The target was a DUF6883 domain-containing protein from Sphingomonas, and its sequence here may cover only one domain.

Target sequence: MARLSGGRLISEAKVTDYLLNPAHAVGRSKAAFFERFGFSVDRPVELLEALLAHPEANAVVDVAESAYGIKSVVQCRLDTPDGRNPCVRSVWFLETGSRLQRLVTAYPFQGG

The binder was a nanobody of 112 residues, numbered sequentially rather than by an antibody scheme.

Starting nanobody: EVQLVESGGGLVQAGGSLRLSCVASGISLGLTVIAWYRQPPGNERDWVATIFDSTTDYADSVKGRFTVSRDNAKNTLYLQMNSLEPEDTATYYCWDNLYNIWGQGTLVTVSS

Co-folded model of the target and the binder:
């Protein structure tokens, strides 16, 4: 409830090919957002580390369960290179039988 | 094993309608970002529509004609295609963001 449990996994491709890829049709609005706050595909480790740390500093705000695993949403403040630290939701999936939370996506959140 | 299997493609006259299905196994479509793409003959794969939670988004070329939906009980993604045009001819794929898995595609041919 309070914090995301278990280890965390983010593939480098999730960052370079999706979250920071302005040519990715589904991810390009996310790439525009993260780039505006100082992230760059040329330095992918910065976003990787920020997203890995996001659940350590922030609480789980939503949980959905299925036979295949558990989706958890972590909200809010993401540490960004420009220091504005906007509210972001990171979405994590714990596959049934796994101890590793896999990043699904991340996006800006306003409100709440 | 995660699999996505598309179906419902075929030959249809311009102005007609067709509904595509994408049946998922090994993953819950309600817990991931899922999308339709299409690859016209001799061209690159283009994004068509995305659904995540209750949010849908569409490429400008299909807005108002195509509708993406999901039936969580059947673990199936649908694409309702109306007012079909010859330029909609393509192999249609579903894509899952969580595992970056593509289906094998279903061919839609729109004749004039």
């Amino acid at each position: 409830m309070a914090r995301l449990s278990g280890g965390r996994l983010i593939s480098e491709a999730k960052v370079t090919d999706y979250l920071l890829n302005p040519a990715h049709a589904v991810g390009r609005s996310k790439a525009a957002f993260f780039e505006r706050f100082g992230f760059s595909v040329d330095r992918p480790v910065e976003l990787l580390e920020a997203l890995l740390a996001h659940p350590e500093a922030n609480a789980v705000v939503d949980v959905a369960e299925s036979a295949y695993g558990i989706k958890s949403v972590v909200q809010c403040r993401l540490d960004t290179p420009d220091g504005r630290n906007p509210c972001v939701r990171s979405v994590w999936f714990l596959e049934t039988g796994s101890r590793l939370q896999r990043l699904v996506t991340a996006y800006p959140f306003q409100g709440g | 094993e995660v699999q996505l299997v598309e179906s419902g493609g075929g030959l249809v006259q311009a102005g007609g309608s067709l509904r595509l299905s994408c049946v998922a196994s090994g993953i819950s479509l309600g817990l991931t970002v899922i999308a339709w793409y299409r690859q016209p003959p001799g061209n690159e794969r283009d994004w068509v529509a995305t659904i995540f939670d209750s949010t849908t988004d569409y490429a400008d070329s299909v807005k108002g004609r195509f509708t993406v939906s999901r039936d969580n009980a059947k673990n199936t993604l649908y694409l309702q295609m109306n007012s079909l045009e010859p330029e909609d001819t393509a192999t249609y794929y579903c894509w899952d963001n969580l595992y970056n898995i593509w289906g094998q595609g279903t061919l839609v041919t729109v004749s004039s």

The site on the target spanned a strand surface that included K71, V91, F93, R102, V104, T105 and Y107, the helical residues K14, Y18 and K30, and a loop carrying H24, A25 and V26. All structures and changes in binding described here were computed, and none was measured. Each variant was compared with the parent, the best design up to that point.

## Variant 1: V33L

V33L in the nanobody's CDR1 left computed binding about level. Valine had rested on target T105, whereas the longer leucine reached V26, apparently trading one nonpolar contact for another of similar worth.

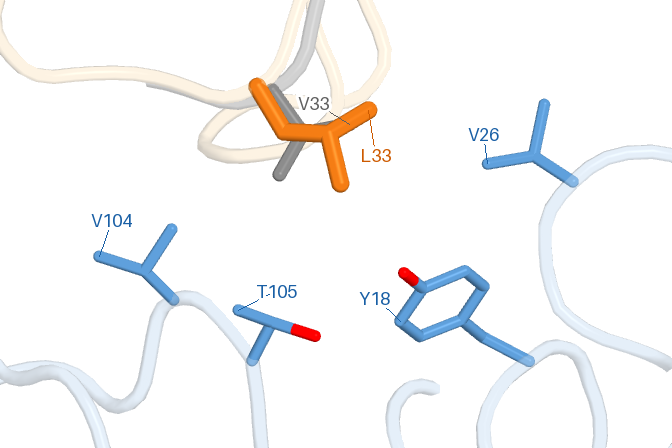
V33L near target Y18, V26 and T105, with the old side chain gray, the new one orange and target residues blue. Each close-up shows one of several predicted models, with close polar atoms joined by dashes; some don't hold up in repeat predictions, and the text doesn't count them.

## Variant 2: V33E

With V33E at the same position, computed binding went up. Glutamate gave up target T105 but lay against V26, hydrogen-bonded to Y18 and formed a salt bridge with K30. Binder L31 also gained contact with target S66, and binder N97 a hydrogen bond to Y18. The carboxylate probably satisfied polar partners that valine and leucine could not. This variant became the parent.

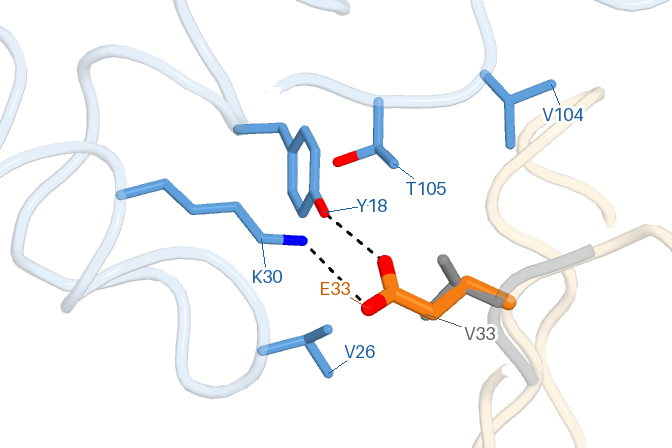
V33E with target Y18, V26, K30 and T105.

## Variant 3: D53Y

D53Y in CDR2 was predicted to weaken binding greatly. Aspartate had formed a salt bridge with target K71, while tyrosine could not be placed with confidence. Lost charge or added bulk may have been responsible, but the model could not show which.

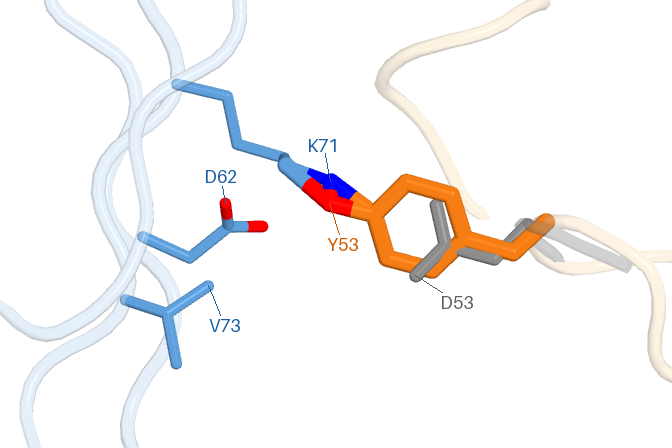
D53Y with target D62, K71 and V73.

## Variant 4: L98Y

The CDR3 edit L98Y was computed to be unfavorable. Tyrosine touched target F93, R102 and V104, just as leucine had, but the neighboring binder residue Y99 lost contact with R102. The larger ring may have disturbed the loop's fit.

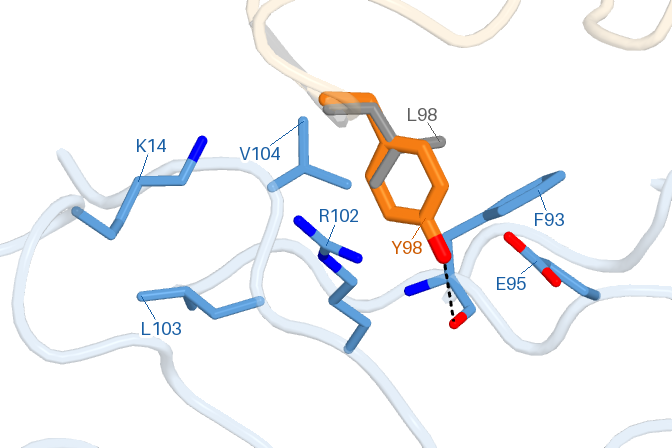
L98Y among target F93, E95, R102 and V104.

## Variant 5: F52L

Computed binding hardly moved with F52L in CDR2. Phenylalanine had covered target V91, T105 and Y107, and leucine retained only Y107. The contacts did not explain why this loss was tolerated. The parent kept F52.

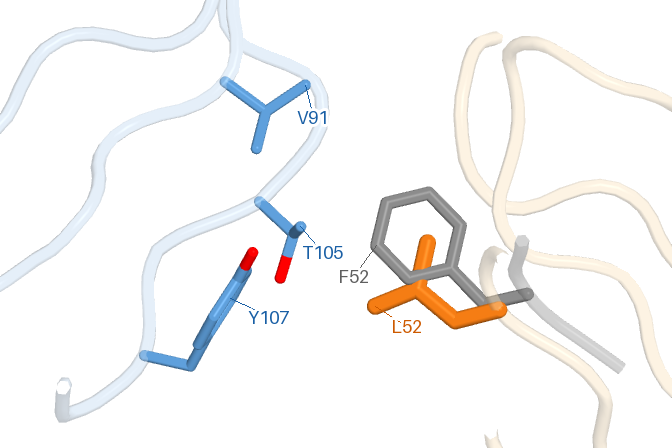
F52L beside target V91, T105 and Y107.

## Variant 6: L31F

L31F in CDR1 was predicted to strengthen binding. Phenylalanine preserved leucine's contacts with target A64, S66, K71 and F93 and extended to E65. A broad, flat ring probably covered this strand surface more fully, including the nonpolar stem of the lysine. F31 joined E33 in the new parent.

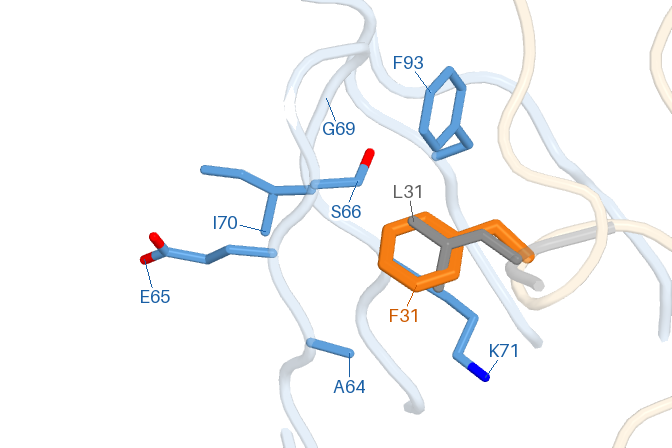
L31F with target A64, E65, S66, K71 and F93.

## Variant 7: L98Y

When L98Y was made in the parent carrying F31, computed binding went down. Tyrosine kept the contacts with target F93, R102 and V104 and added a hydrogen bond to E95, while binder N97 lost one to K14. The new bond apparently did not make up for a poorer fit in CDR3.

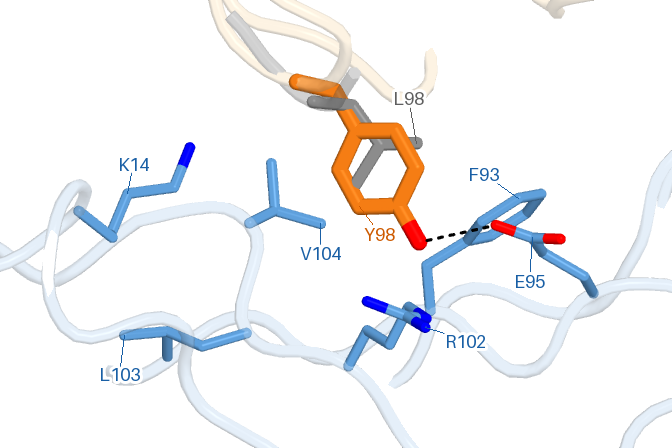
L98Y with target K14, F93, E95, R102 and V104.

## Variant 8: S54D

S54D in CDR2 made no appreciable difference to predicted binding. Neither serine nor aspartate had a lasting contact with the target, so the added charge probably had no partner within reach. S54 was retained.

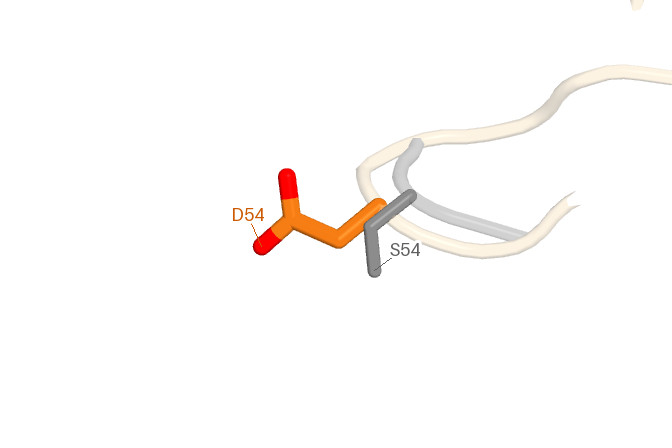
S54D, with no target residue near enough to be drawn.

## Variant 9: W95L

W95L in CDR3 was computed to be unfavorable. Tryptophan had lain against H24 and V26 of the target loop, and leucine held neither, presumably being too short. Binder W47 picked up contact with V26, but binder D53 lost its salt bridge to K71 and N97 a hydrogen bond to K14.

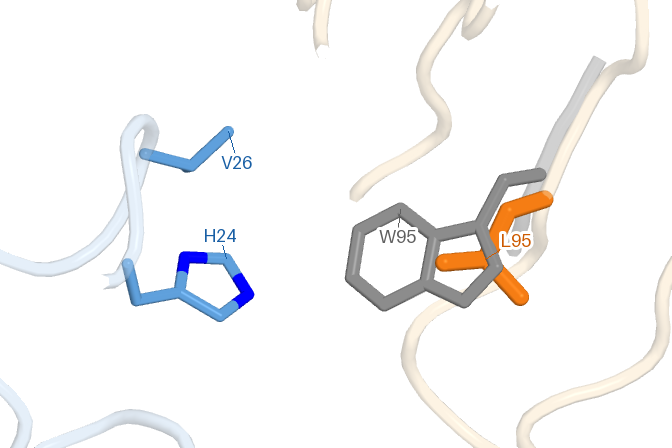
W95L beside target H24 and V26.

## Variant 10: N97S

Computed binding went down sharply with N97S in CDR3. Asparagine had hydrogen-bonded to target K14 and Y18 and nestled against Y18. Serine kept only the bond from its backbone to K14. Although both residues are polar, serine probably lacked the reach of the amide.

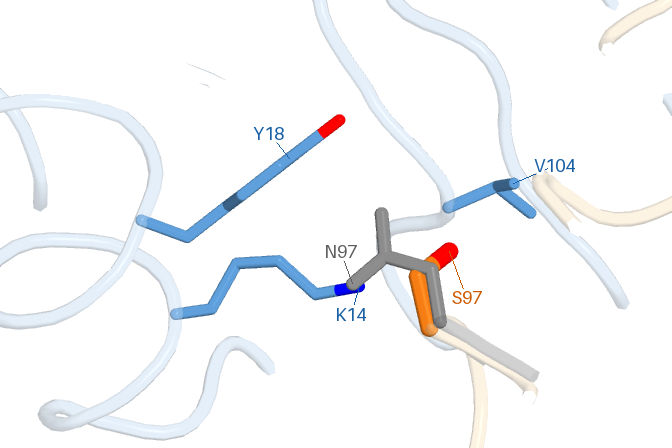
N97S with target K14, Y18 and V104.

## Variant 11: A35N

A35N in CDR1 was predicted to weaken binding severely. Both alanine and asparagine only grazed target V26, but binder E33 and W95 lost their contacts with it, while W47 gained one. A larger, polar side chain may have displaced the neighbors that enclosed this valine.

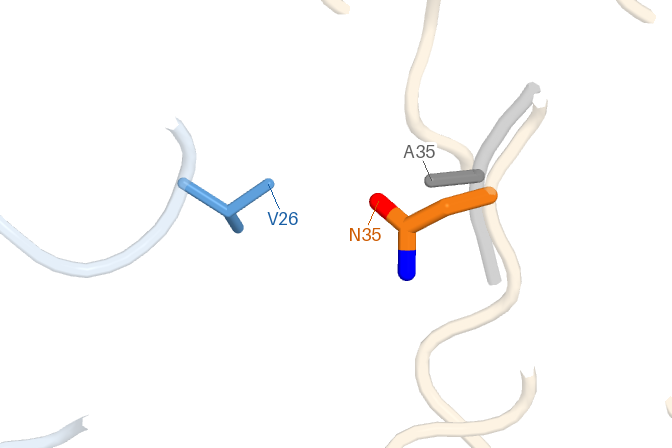
A35N near target V26.

## Variant 12: I27K

With I27K in CDR1, computed binding went down. Isoleucine had only brushed target Y68. Lysine instead lay against E95 and formed a salt bridge with it, and binder S28 came to rest on Y68. These gains did not explain the result, although salt bridges must repay the cost of stripping water from both charges and often contribute little.

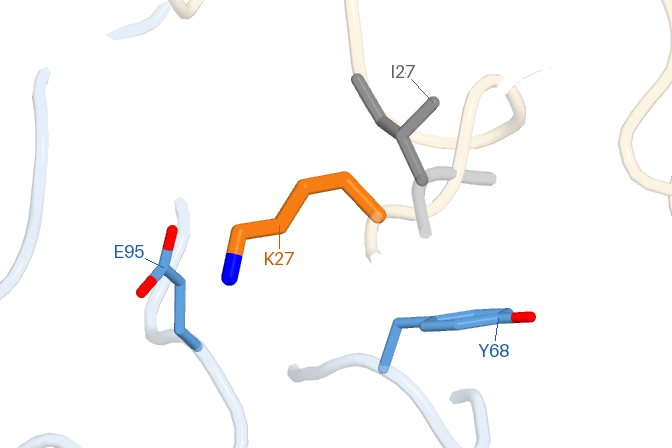
I27K with target Y68 and E95.

## Variant 13: T50Y

T50Y in CDR2 was computed to be favorable. Threonine had scarcely reached target V26, whereas tyrosine settled against it. Binder E33 left V26, made nonpolar contact with Y18 and T105, and hydrogen-bonded to T105. Better cover of V26 and the repositioned glutamate seemed to outweigh the loss of binder D53's salt bridge to K71 and a hydrogen bond from N97 to K14. The parent now carried F31, E33 and Y50.

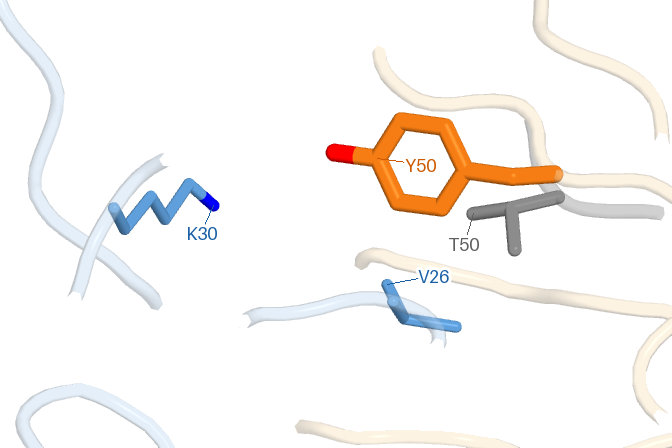
T50Y with target V26 and K30.

## Variant 14: D53Y

In this parent, D53Y was predicted to weaken binding. Aspartate no longer had a stable target contact, while tyrosine leaned on K71 and hydrogen-bonded to it. The contacts thus gave no reason for the decline. Since tyrosine fared poorly whether or not it replaced a salt bridge, a small acidic residue may simply have suited this spot near the lysine better.

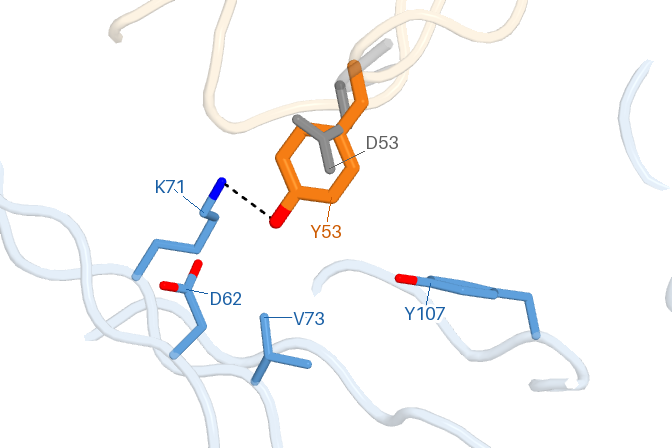
D53Y with target D62, K71, V73 and Y107.

## Variant 15: L98V

L98V in CDR3 sent computed binding down. The shorter valine kept target R102 and V104 but lost F93. Binder I27 gained contact with F93 and Y99 hydrogen-bonded to E95, evidently without compensating. Together with the tyrosine variants, this suggested that leucine was close to the ideal size here.

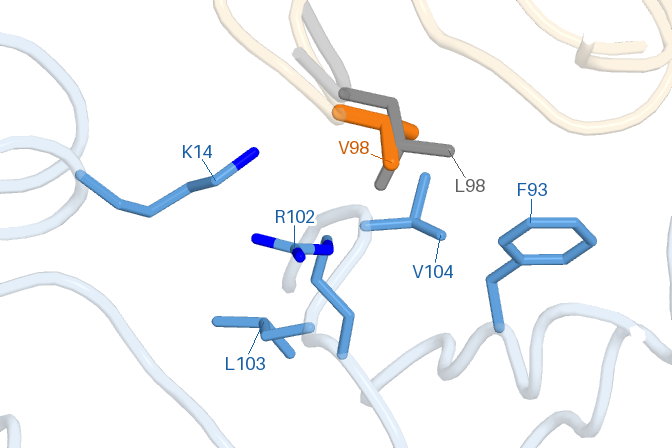
L98V among target F93, R102 and V104.

## Variant 16: S54D

Made in the parent carrying Y50, S54D left predicted binding essentially unchanged. Position 54 stayed clear of the target with either side chain. Binder D53 regained its salt bridge to target K71, which suggested that this pairing alone added little. The edit was not kept.

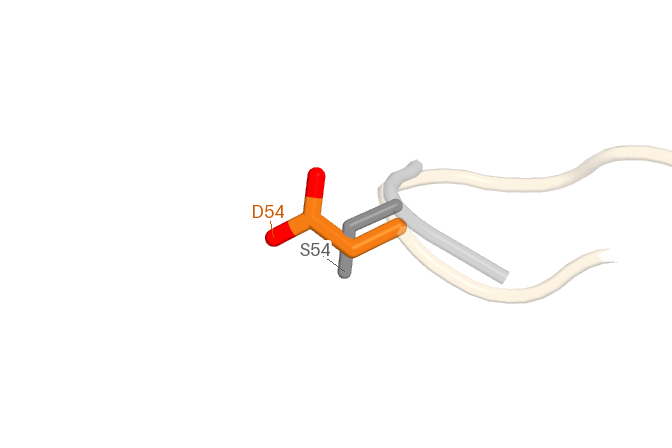
S54D, without any target residue close enough to show.

## Variant 17: F31L

The CDR1 reversion F31L was computed to be unfavorable. Phenylalanine had spanned target A64, E65, S66, I70, K71 and F93, but leucine held only K71 and F93. A new hydrogen bond from binder Y99 to target E95 did not offset this. The ring's wider coverage therefore seemed to matter in this parent too.

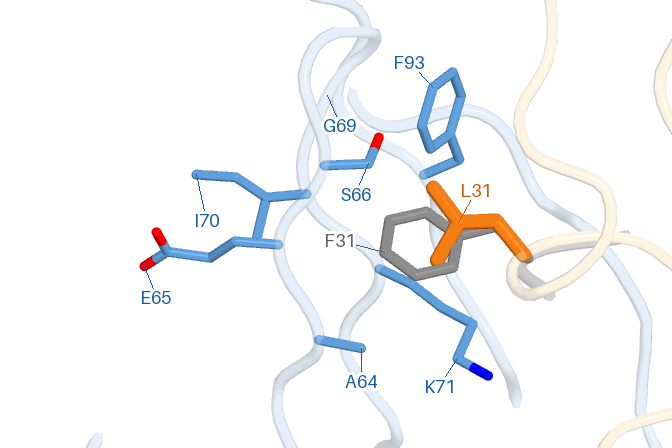
F31L with target A64, E65, S66, I70, K71 and F93.

## The resulting design

The best design carried L31F, V33E and T50Y. It was predicted to bind far more strongly than the starting nanobody, and its interface was modelled with confidence.

Final nanobody: EVQLVESGGGLVQAGGSLRLSCVASGISLGFTEIAWYRQPPGNERDWVAYIFDSTTDYADSVKGRFTVSRDNAKNTLYLQMNSLEPEDTATYYCWDNLYNIWGQGTLVTVSS

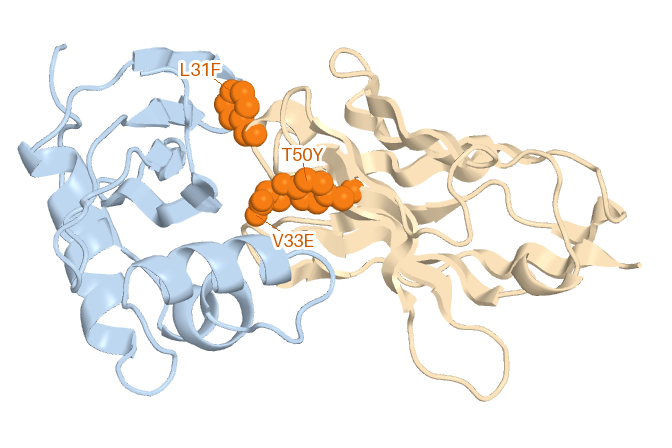
The final complex, with the target pale blue, the binder pale orange and the side chains that differ from the start as orange spheres.

## What this target wants

The predictions favored aromatic cover in two places. One was the target's strand surface from A64 to S66, with I70, K71 and F93, where binder F31 outperformed leucine. The other was the loop around target V26, enclosed by binder Y50 and W95 along with the framework residues Y37 and W47. Nearby, binder position 35 did far better as a small alanine than as asparagine.

At the target's helical residues, the predictions favored polar side chains with enough reach: glutamate at binder position 33 for Y18, K30 and the adjacent strand's T105, and asparagine at 97 for K14 and Y18. Against target F93, R102 and V104, they preferred a medium-sized leucine at 98. Binder position 52 tolerated leucine, and 54 was indifferent to aspartate.

The edits to avoid, by these predictions, were shrinking binder F31, W95 or N97, enlarging A35, changing L98 to tyrosine or valine, and placing tyrosine at 53 or lysine at 27. An extra hydrogen bond or salt bridge was not enough in itself, as no variant that gained one to target E95 was computed to bind better.